Side-chain changes in a minibinder against a Deinococcus SUF system FeS assembly protein

The surface covered by the binder, on a SUF system FeS assembly protein from Deinococcus, comprised the target's N-terminal helix, two cysteine-bearing loops and a helical stretch nearer the C-terminus. It mixed hydrophobic side chains and exposed backbone with several arginines. The 78-residue minibinder met it with its first two helices. All structures and binding effects described here were predicted by modelling and are not experimental findings.

Target sequence: MLPEALARQIITDHSQHPRGRGEIAGVPHATRENPGCGDQVTVWARVEGGRLLEVRFTGRGCAISQASASLMTQALAGKGLEEARALAARYRAMVMGEAPPDPALGDLVALGGVSRLHARRKCALLAWQALEAALAGPHE

Starting binder sequence: DGMILIFIELADFDATVRRFRRAKRRRASRRVLRRLIRRLLFDIRQIAEDLIRMGQESLARDAYQYMWRQLIAALRSQ

Backbone model:
């Protein structure tokens, strides 16, 4: 388990200085919104040879949604699609309180406390849902 | 555990209040101002509810009153 001070530092850093912010021309993308608070995230996914080579995002939201999006771009870059989906499933399970933080999540474990903040679970999943939609394509 | 996230959300609320005040001074569009207010209202309700859910009823009351006071002051500011 991460010390509280380190978890706070990770979340604050990623929300204020997001990694992977921006667009990618010519690749799949999707937007998801949280209608309650008005958060909006758009995610671009560059996939080649069954690998998620680059993920970027834009949008607006709370510190949790921005930190989650930033951490997502770091955690998934370069992974094969099956590995990326497995990591997303582990992250979702942690956020929903269905499993404890998993060391495979790396810095994402900083968001483990979100499971106790039911309204913030949506914030923590928003970018990941947008990524899933981007990878599923227009017919999904 | 979840308490550190609550404190981060309270700090984010304060920053959003400052952003709202700045937007008013710069005569931002009504759409921008309404979006910021919607987010502030969401935070007031949800932070207090999460604190109650975590058994922090006294802190929830204090946070709720604090956040409303800040929003009302920002709405009245120039």

Each trial was made on the best design so far, and every change refers to a binder residue.

Trial 1 made the change I4→E in the first helix, where the isoleucine lay against target E4, A7 and R8. Compared with the starting design, this was predicted to preserve affinity, and it was not kept. The glutamate formed a salt bridge with target R8 but no longer reached A7, so the new charge pair may have merely offset lost hydrophobic contact.

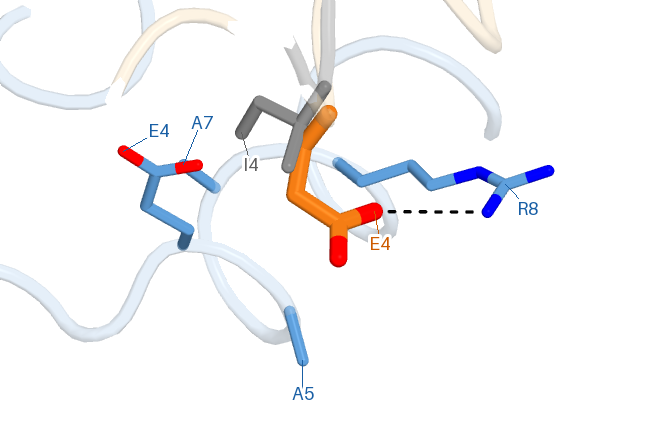
I4→E beside target E4, A7 and R8, with the old side chain in gray, the new one in orange and target residues in blue. Each close-up shows one of several predicted models, with close polar atoms joined by dashes; the text follows the consensus of the predictions, so the two can differ.

Trial 2 combined D1→S/A11→E. The N-terminal D1 had a salt bridge with target R116, while A11, in the first helix, had no steady contact. With these changes the binder was expected to bind better, and both were carried forward. S1 made a backbone hydrogen bond to target E4, and E11 paired with target R8. A carboxylate near that arginine plausibly helped, but neither change was tested alone.

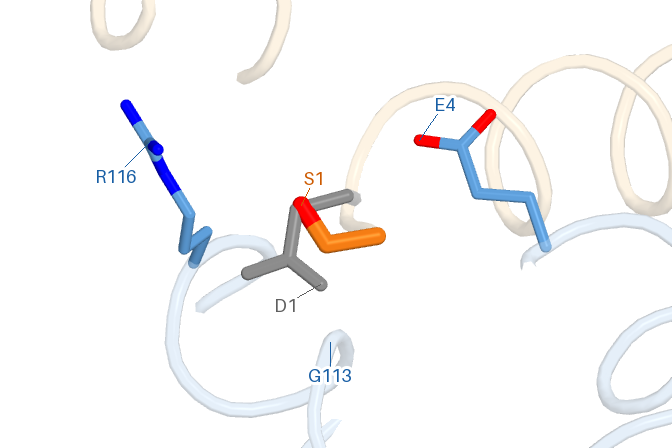
D1→S with target E4, G113 and R116.

Trial 3 tested I4→F, replacing an isoleucine that now touched target E4 and R8. The prediction placed it above the best design so far, and it was adopted. The phenylalanine spread across target E4, A7, R8 and I11. Its broad ring probably covered the nonpolar parts of this helix face more fully than isoleucine or glutamate could.

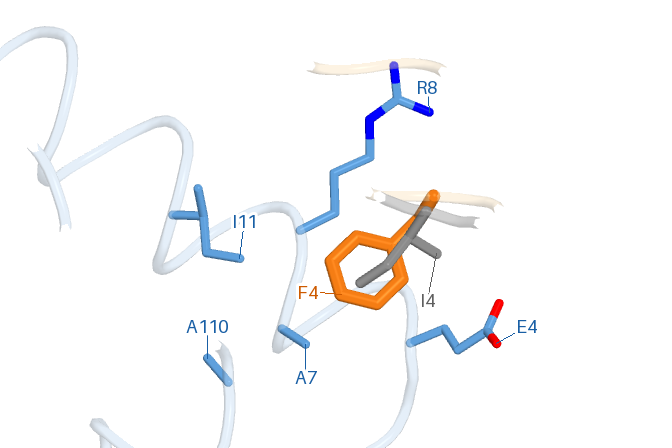
I4→F with target E4, A7, R8 and I11.

Trial 4 introduced L5→Y in the first helix, where the leucine rested on target G113, V114 and L117. Modelled affinity was about unchanged, and leucine stayed. The tyrosine kept those contacts, reached target I11 and hydrogen-bonded to the backbone of A110 and G113, while binder R39 lost its hydrogen bond to target G61. The patch apparently had room for a ring, though the added contacts brought no net gain.

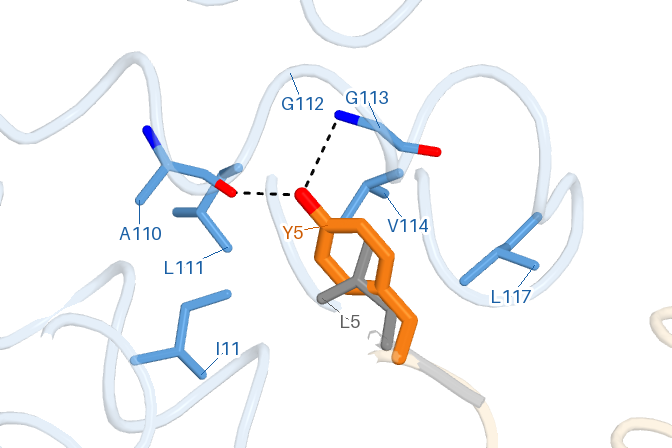
L5→Y with target I11, A110, G113, V114 and L117.

Trial 5 paired R31→E/D43→I in the second helix. R31 had no steady partner, whereas D43 formed a salt bridge with target R120. The variant was expected to bind far worse and was dropped. No reliable complex could be modelled. Removing the countercharge to R120 was a plausible cause, although this trial could not separate the two changes.

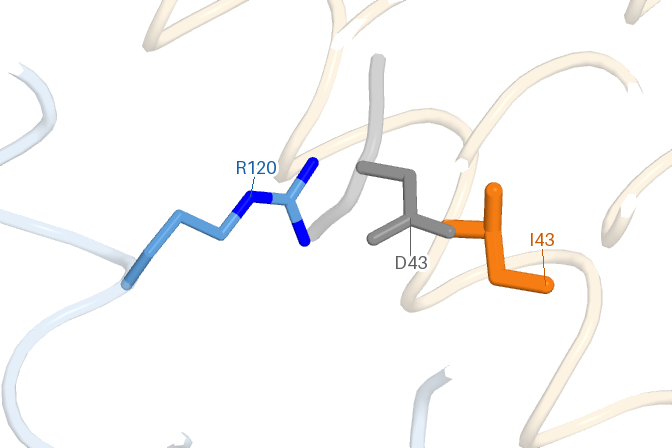
D43→I with target R120.

Trial 6 made F42→Y/M54→H, also in the second helix. F42 lay on target G36 and C37, and M54 only grazed target R116 and L117. The pair came out level with the best design so far in the prediction and was not retained. Y42 covered the same loop residues, and H54 settled against target R116. The shared aromatic ring seemed sufficient at position 42, with no evident role for the hydroxyl.

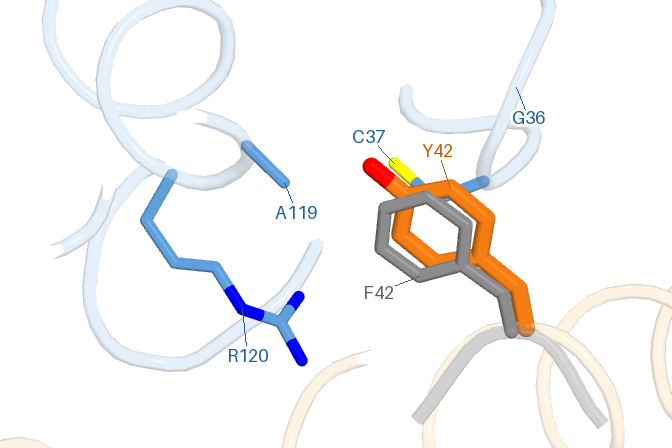
F42→Y with target G36, C37, A119 and R120.

Trial 7 tested R39→S. This second-helix arginine contacted target G61 and C62 and hydrogen-bonded to the G61 backbone. The change was predicted to leave affinity much as it was, so arginine remained. The serine gave up those interactions and only brushed target C37, suggesting that the arginine's contacts contributed little overall.

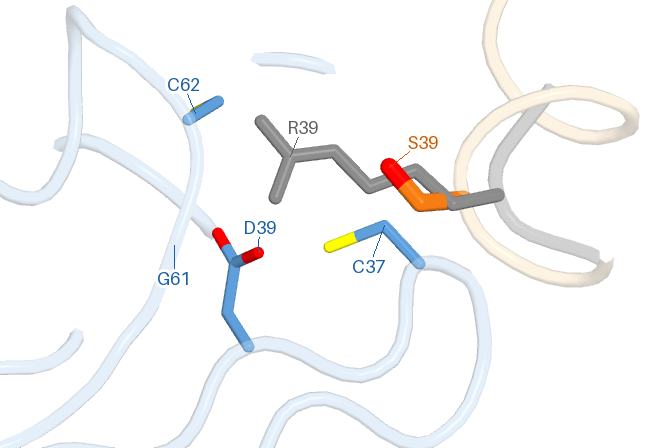
R39→S with target C37, D39, G61 and C62.

Trial 8 combined I8→W/I47→L. I8, in the first helix, sat against target R8 and I11, while I47, in the second, scarcely reached target R120. The binder was expected to bind far worse with these changes, and they were discarded. The model found no convincing bound arrangement. Tryptophan may have been too bulky between the helices, but an effect of L47 could not be excluded.

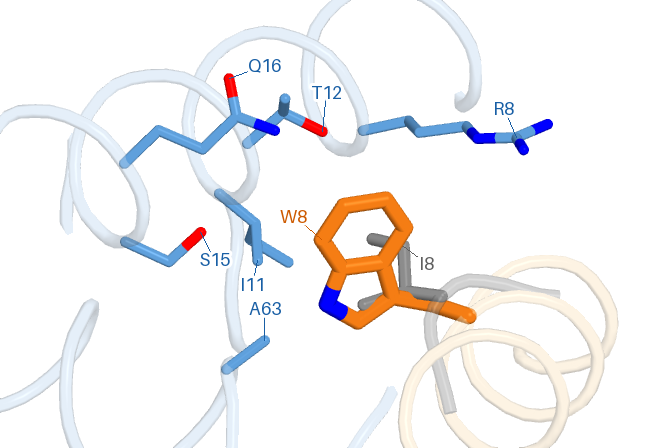
I8→W with target R8, I11, T12 and A63.

Trial 9 introduced L5→I/I47→Y, altering the leucine on target G113, V114 and L117 and the isoleucine at the margin of R120. The prediction put it below the best design so far, and it was set aside. I5 kept the leucine's partners and added target I64, Y47 made no steady contact, and binder R39 lost its hydrogen bond to target G61. These contacts did not clearly explain the decline.

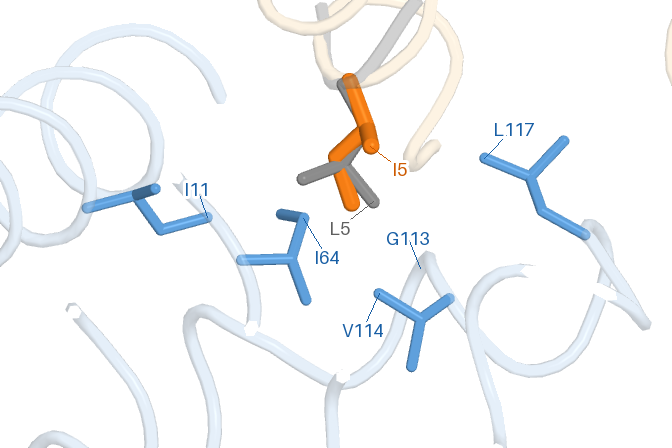
L5→I with target I11, I64, G113, V114 and L117.

Trial 10 made R35→K/R39→D in the second helix. R35 lay against the like-charged target R60, and R39 contacted target G61 and C62. Predicted affinity fell sharply, and neither change was kept. K35 remained near R60 without packing against it, and the new aspartate made only glancing contact with target C37 and R60. Since serine had been tolerated at position 39, losing that arginine was an unlikely explanation by itself. A negative charge near the target's own D39, the change at position 35, or both may have been responsible.

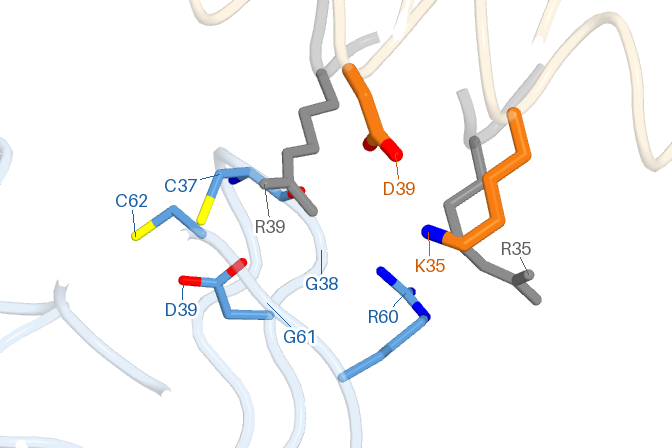
R35→K/R39→D with target C37, D39, R60, G61 and C62.

Trial 11 paired I8→Y/R38→L. I8 touched target R8 and I11, and R38, in the second helix, lightly met target P35 and G36. Much weaker binding was expected, and the pair was rejected. No dependable binding mode emerged. Both aromatic replacements at position 8 had now fared badly, consistent with limited space there, although each had come with another change.

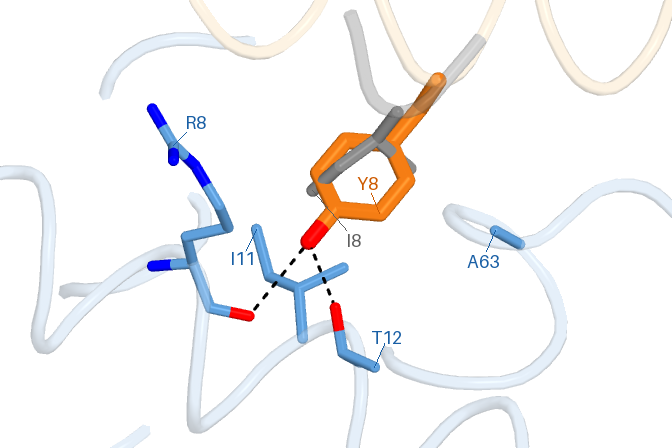
I8→Y with target R8, I11, T12 and A63.

Trial 12 tested Q46→A, shortening a second-helix residue that pressed on target A119. The prediction placed it far above the best design so far, and it was carried forward. The alanine hardly touched target A119 and R120, but other contacts appeared. Binder E9 gained packing with target C62 and a hydrogen bond to the I64 backbone, and binder D50 gained one to the target H118 backbone. Removing the glutamine probably let both helices seat more closely.

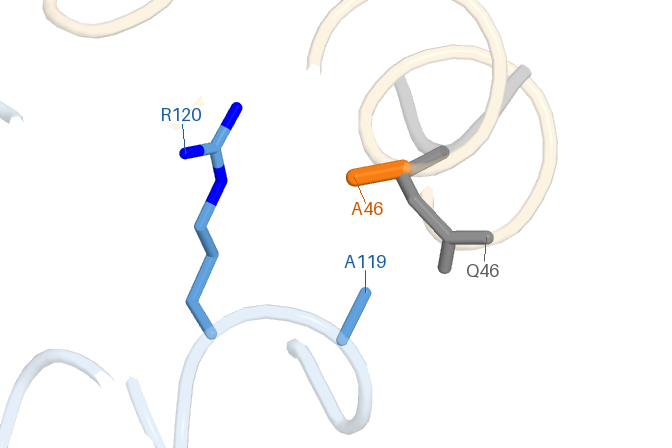
Q46→A with target A119 and R120.

Trial 13 made D62→E in the third helix, at a position with no steady target contact. It was predicted to preserve affinity and was not adopted. The glutamate also stayed clear of the target, as suited a conservative change away from the interface.

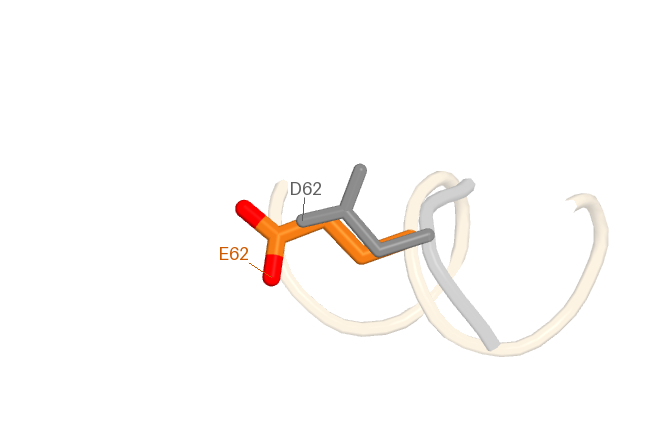
D62→E, with no target residue near enough to be drawn.

Trial 14 combined L5→H/D12→L in the first helix. L5 now nestled among target I11, I64, G113, V114 and L117, and D12 lay against target A63. The variant was expected to bind far worse and was abandoned. Its position on the target could not be modelled with confidence. A polar imidazole may have suited the hydrophobic patch poorly, though replacing the aspartate could also have mattered.

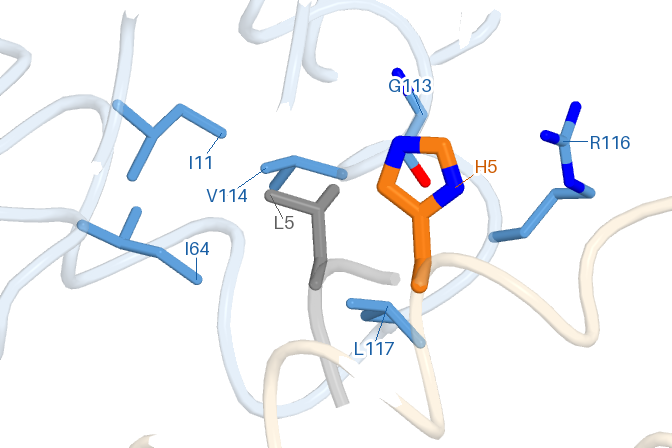
L5→H with target I11, I64, G113, V114 and L117.

Trial 15 applied D43→I alone, replacing the aspartate paired with target R120. In the prediction it fell far below the best design so far, and aspartate was retained. The isoleucine made little contact with R120. Binder D12 formed a salt bridge with that arginine instead, while binder E9 lost its contacts with target C62 and I64. The charge at position 43 thus appeared to organize the surrounding polar network, and its loss may have been enough to account for trial 5.

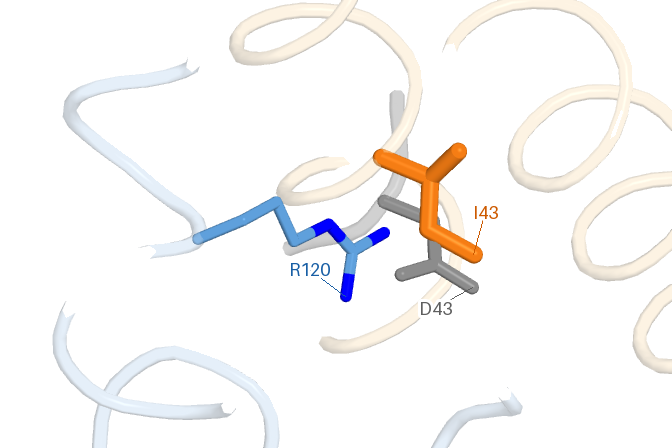
D43→I with target R120.

Trial 16 introduced E9→K/M54→Q. E9, in the first helix, had a salt bridge with target R120, packing with C62 and I64, and a hydrogen bond to the I64 backbone. M54 lay at the fringe of target R116 and L117. The pair was predicted to reduce affinity greatly and was not kept. No trustworthy complex resulted. Charge reversal beside R120 was the likelier cause, since lysine would repel the arginine and could not accept a backbone hydrogen bond, but it was not tested alone.

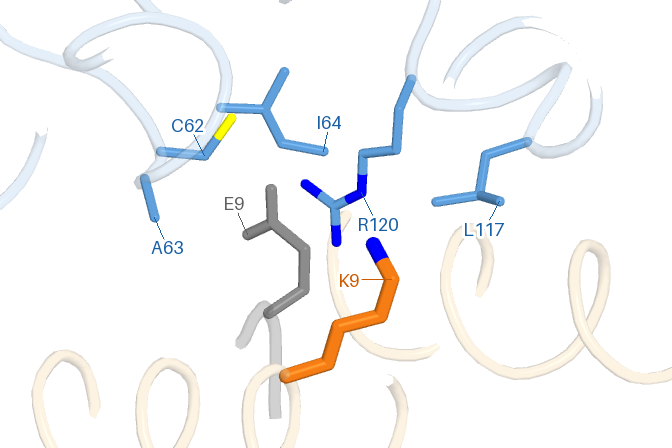
E9→K, laid onto the earlier design's pose, with target C62, A63, I64 and R120.

Trial 17 made L5→V/F7→V in the first helix. L5 occupied the patch around target I11, I64, V114 and L117, while F7 only skimmed target R8. The binder was expected to bind much worse, and both changes were dropped. V5 reached only target I64 and L117, V7 remained marginal, and binder E9 lost its hold on target C62 and I64. Valine was probably too short for the patch, although losing F7 may have contributed.

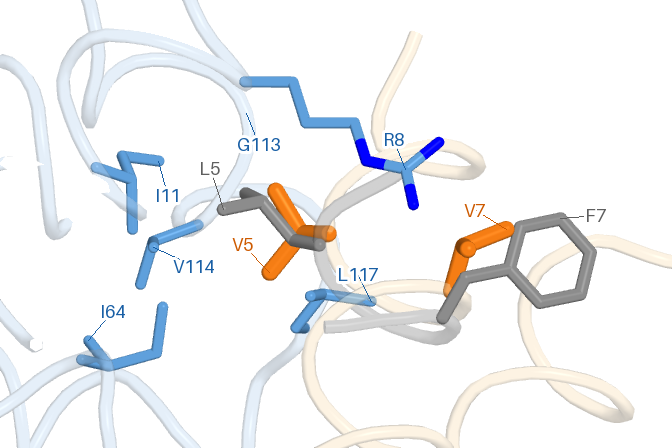
L5→V/F7→V with target R8, I11, I64, V114 and L117.

Trial 18 tested R53→G, removing a second-helix side chain that rested on target H118. The prediction placed it level with the best design so far, which stayed unchanged. The glycine had no steady contact, while binder M54 came to lie against target R116. The arginine's peripheral contact seemed dispensable.

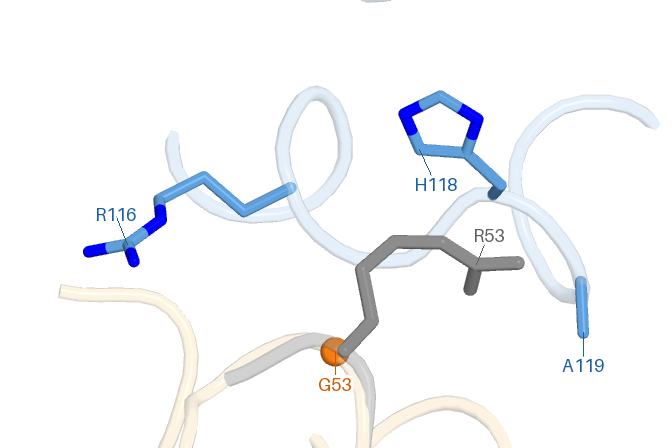
R53→G with target R116, H118 and A119.

Trial 19 made D50→I in the second helix. The aspartate contacted target L117 and A119 and hydrogen-bonded to the backbone of H118 and A119. Predicted affinity dropped steeply, and the change was rejected. The isoleucine touched only target L117, and binder L5, I6 and E9 lost contact with target I64, L117 and C62, respectively. A hydrocarbon side chain could not replace the hydrogen bonds, and their loss apparently loosened the first helix as well.

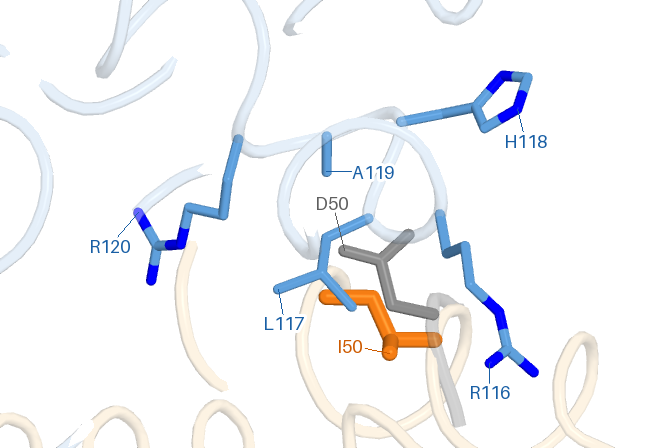
D50→I with target L117, H118, A119 and R120.

The best design overall came from trial 12 and carried D1→S/I4→F/A11→E/Q46→A. It was predicted to bind far better than the starting design, with a confidently modelled interface.

Final binder sequence: SGMFLIFIELEDFDATVRRFRRAKRRRASRRVLRRLIRRLLFDIRAIAEDLIRMGQESLARDAYQYMWRQLIAALRSQ

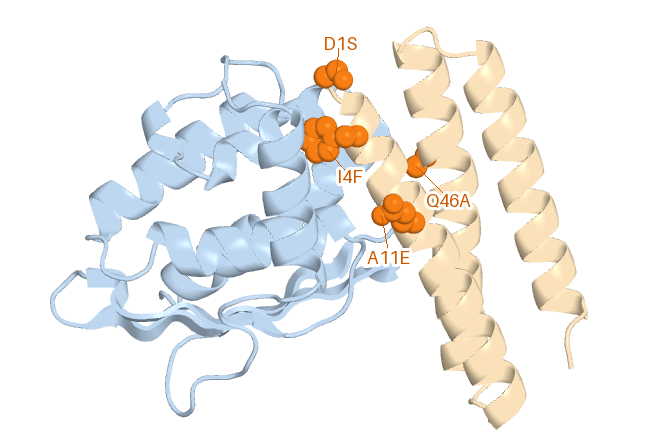
The final complex, with the target in pale blue, the binder in pale orange and side chains that differ from the start as orange spheres.

For this target, the predictions favored a hydrophobic first helix joined to a precisely placed acidic network. Binder position 4 did best with phenylalanine across the target's N-terminal helix, and position 5 accepted leucine or tyrosine on the patch around target V114 and L117. Aspartates were preferred at position 43, facing target R120, and at position 50, against the backbone of target H118 and A119. Alanine at position 46 appeared to allow close seating. Evidence from paired changes also supported isoleucine at 8, glutamate at 9, and serine at 1 together with glutamate at 11, and either aromatic tried at 42 covered target G36 and C37.

The predictions argued most directly against isoleucine in place of either aspartate at 43 or 50, and against glutamine at 46. Less certainly, they disfavored large rings at 8, lysine at 9, histidine or β-branched residues at 5, and aspartate at 39 combined with lysine at 35.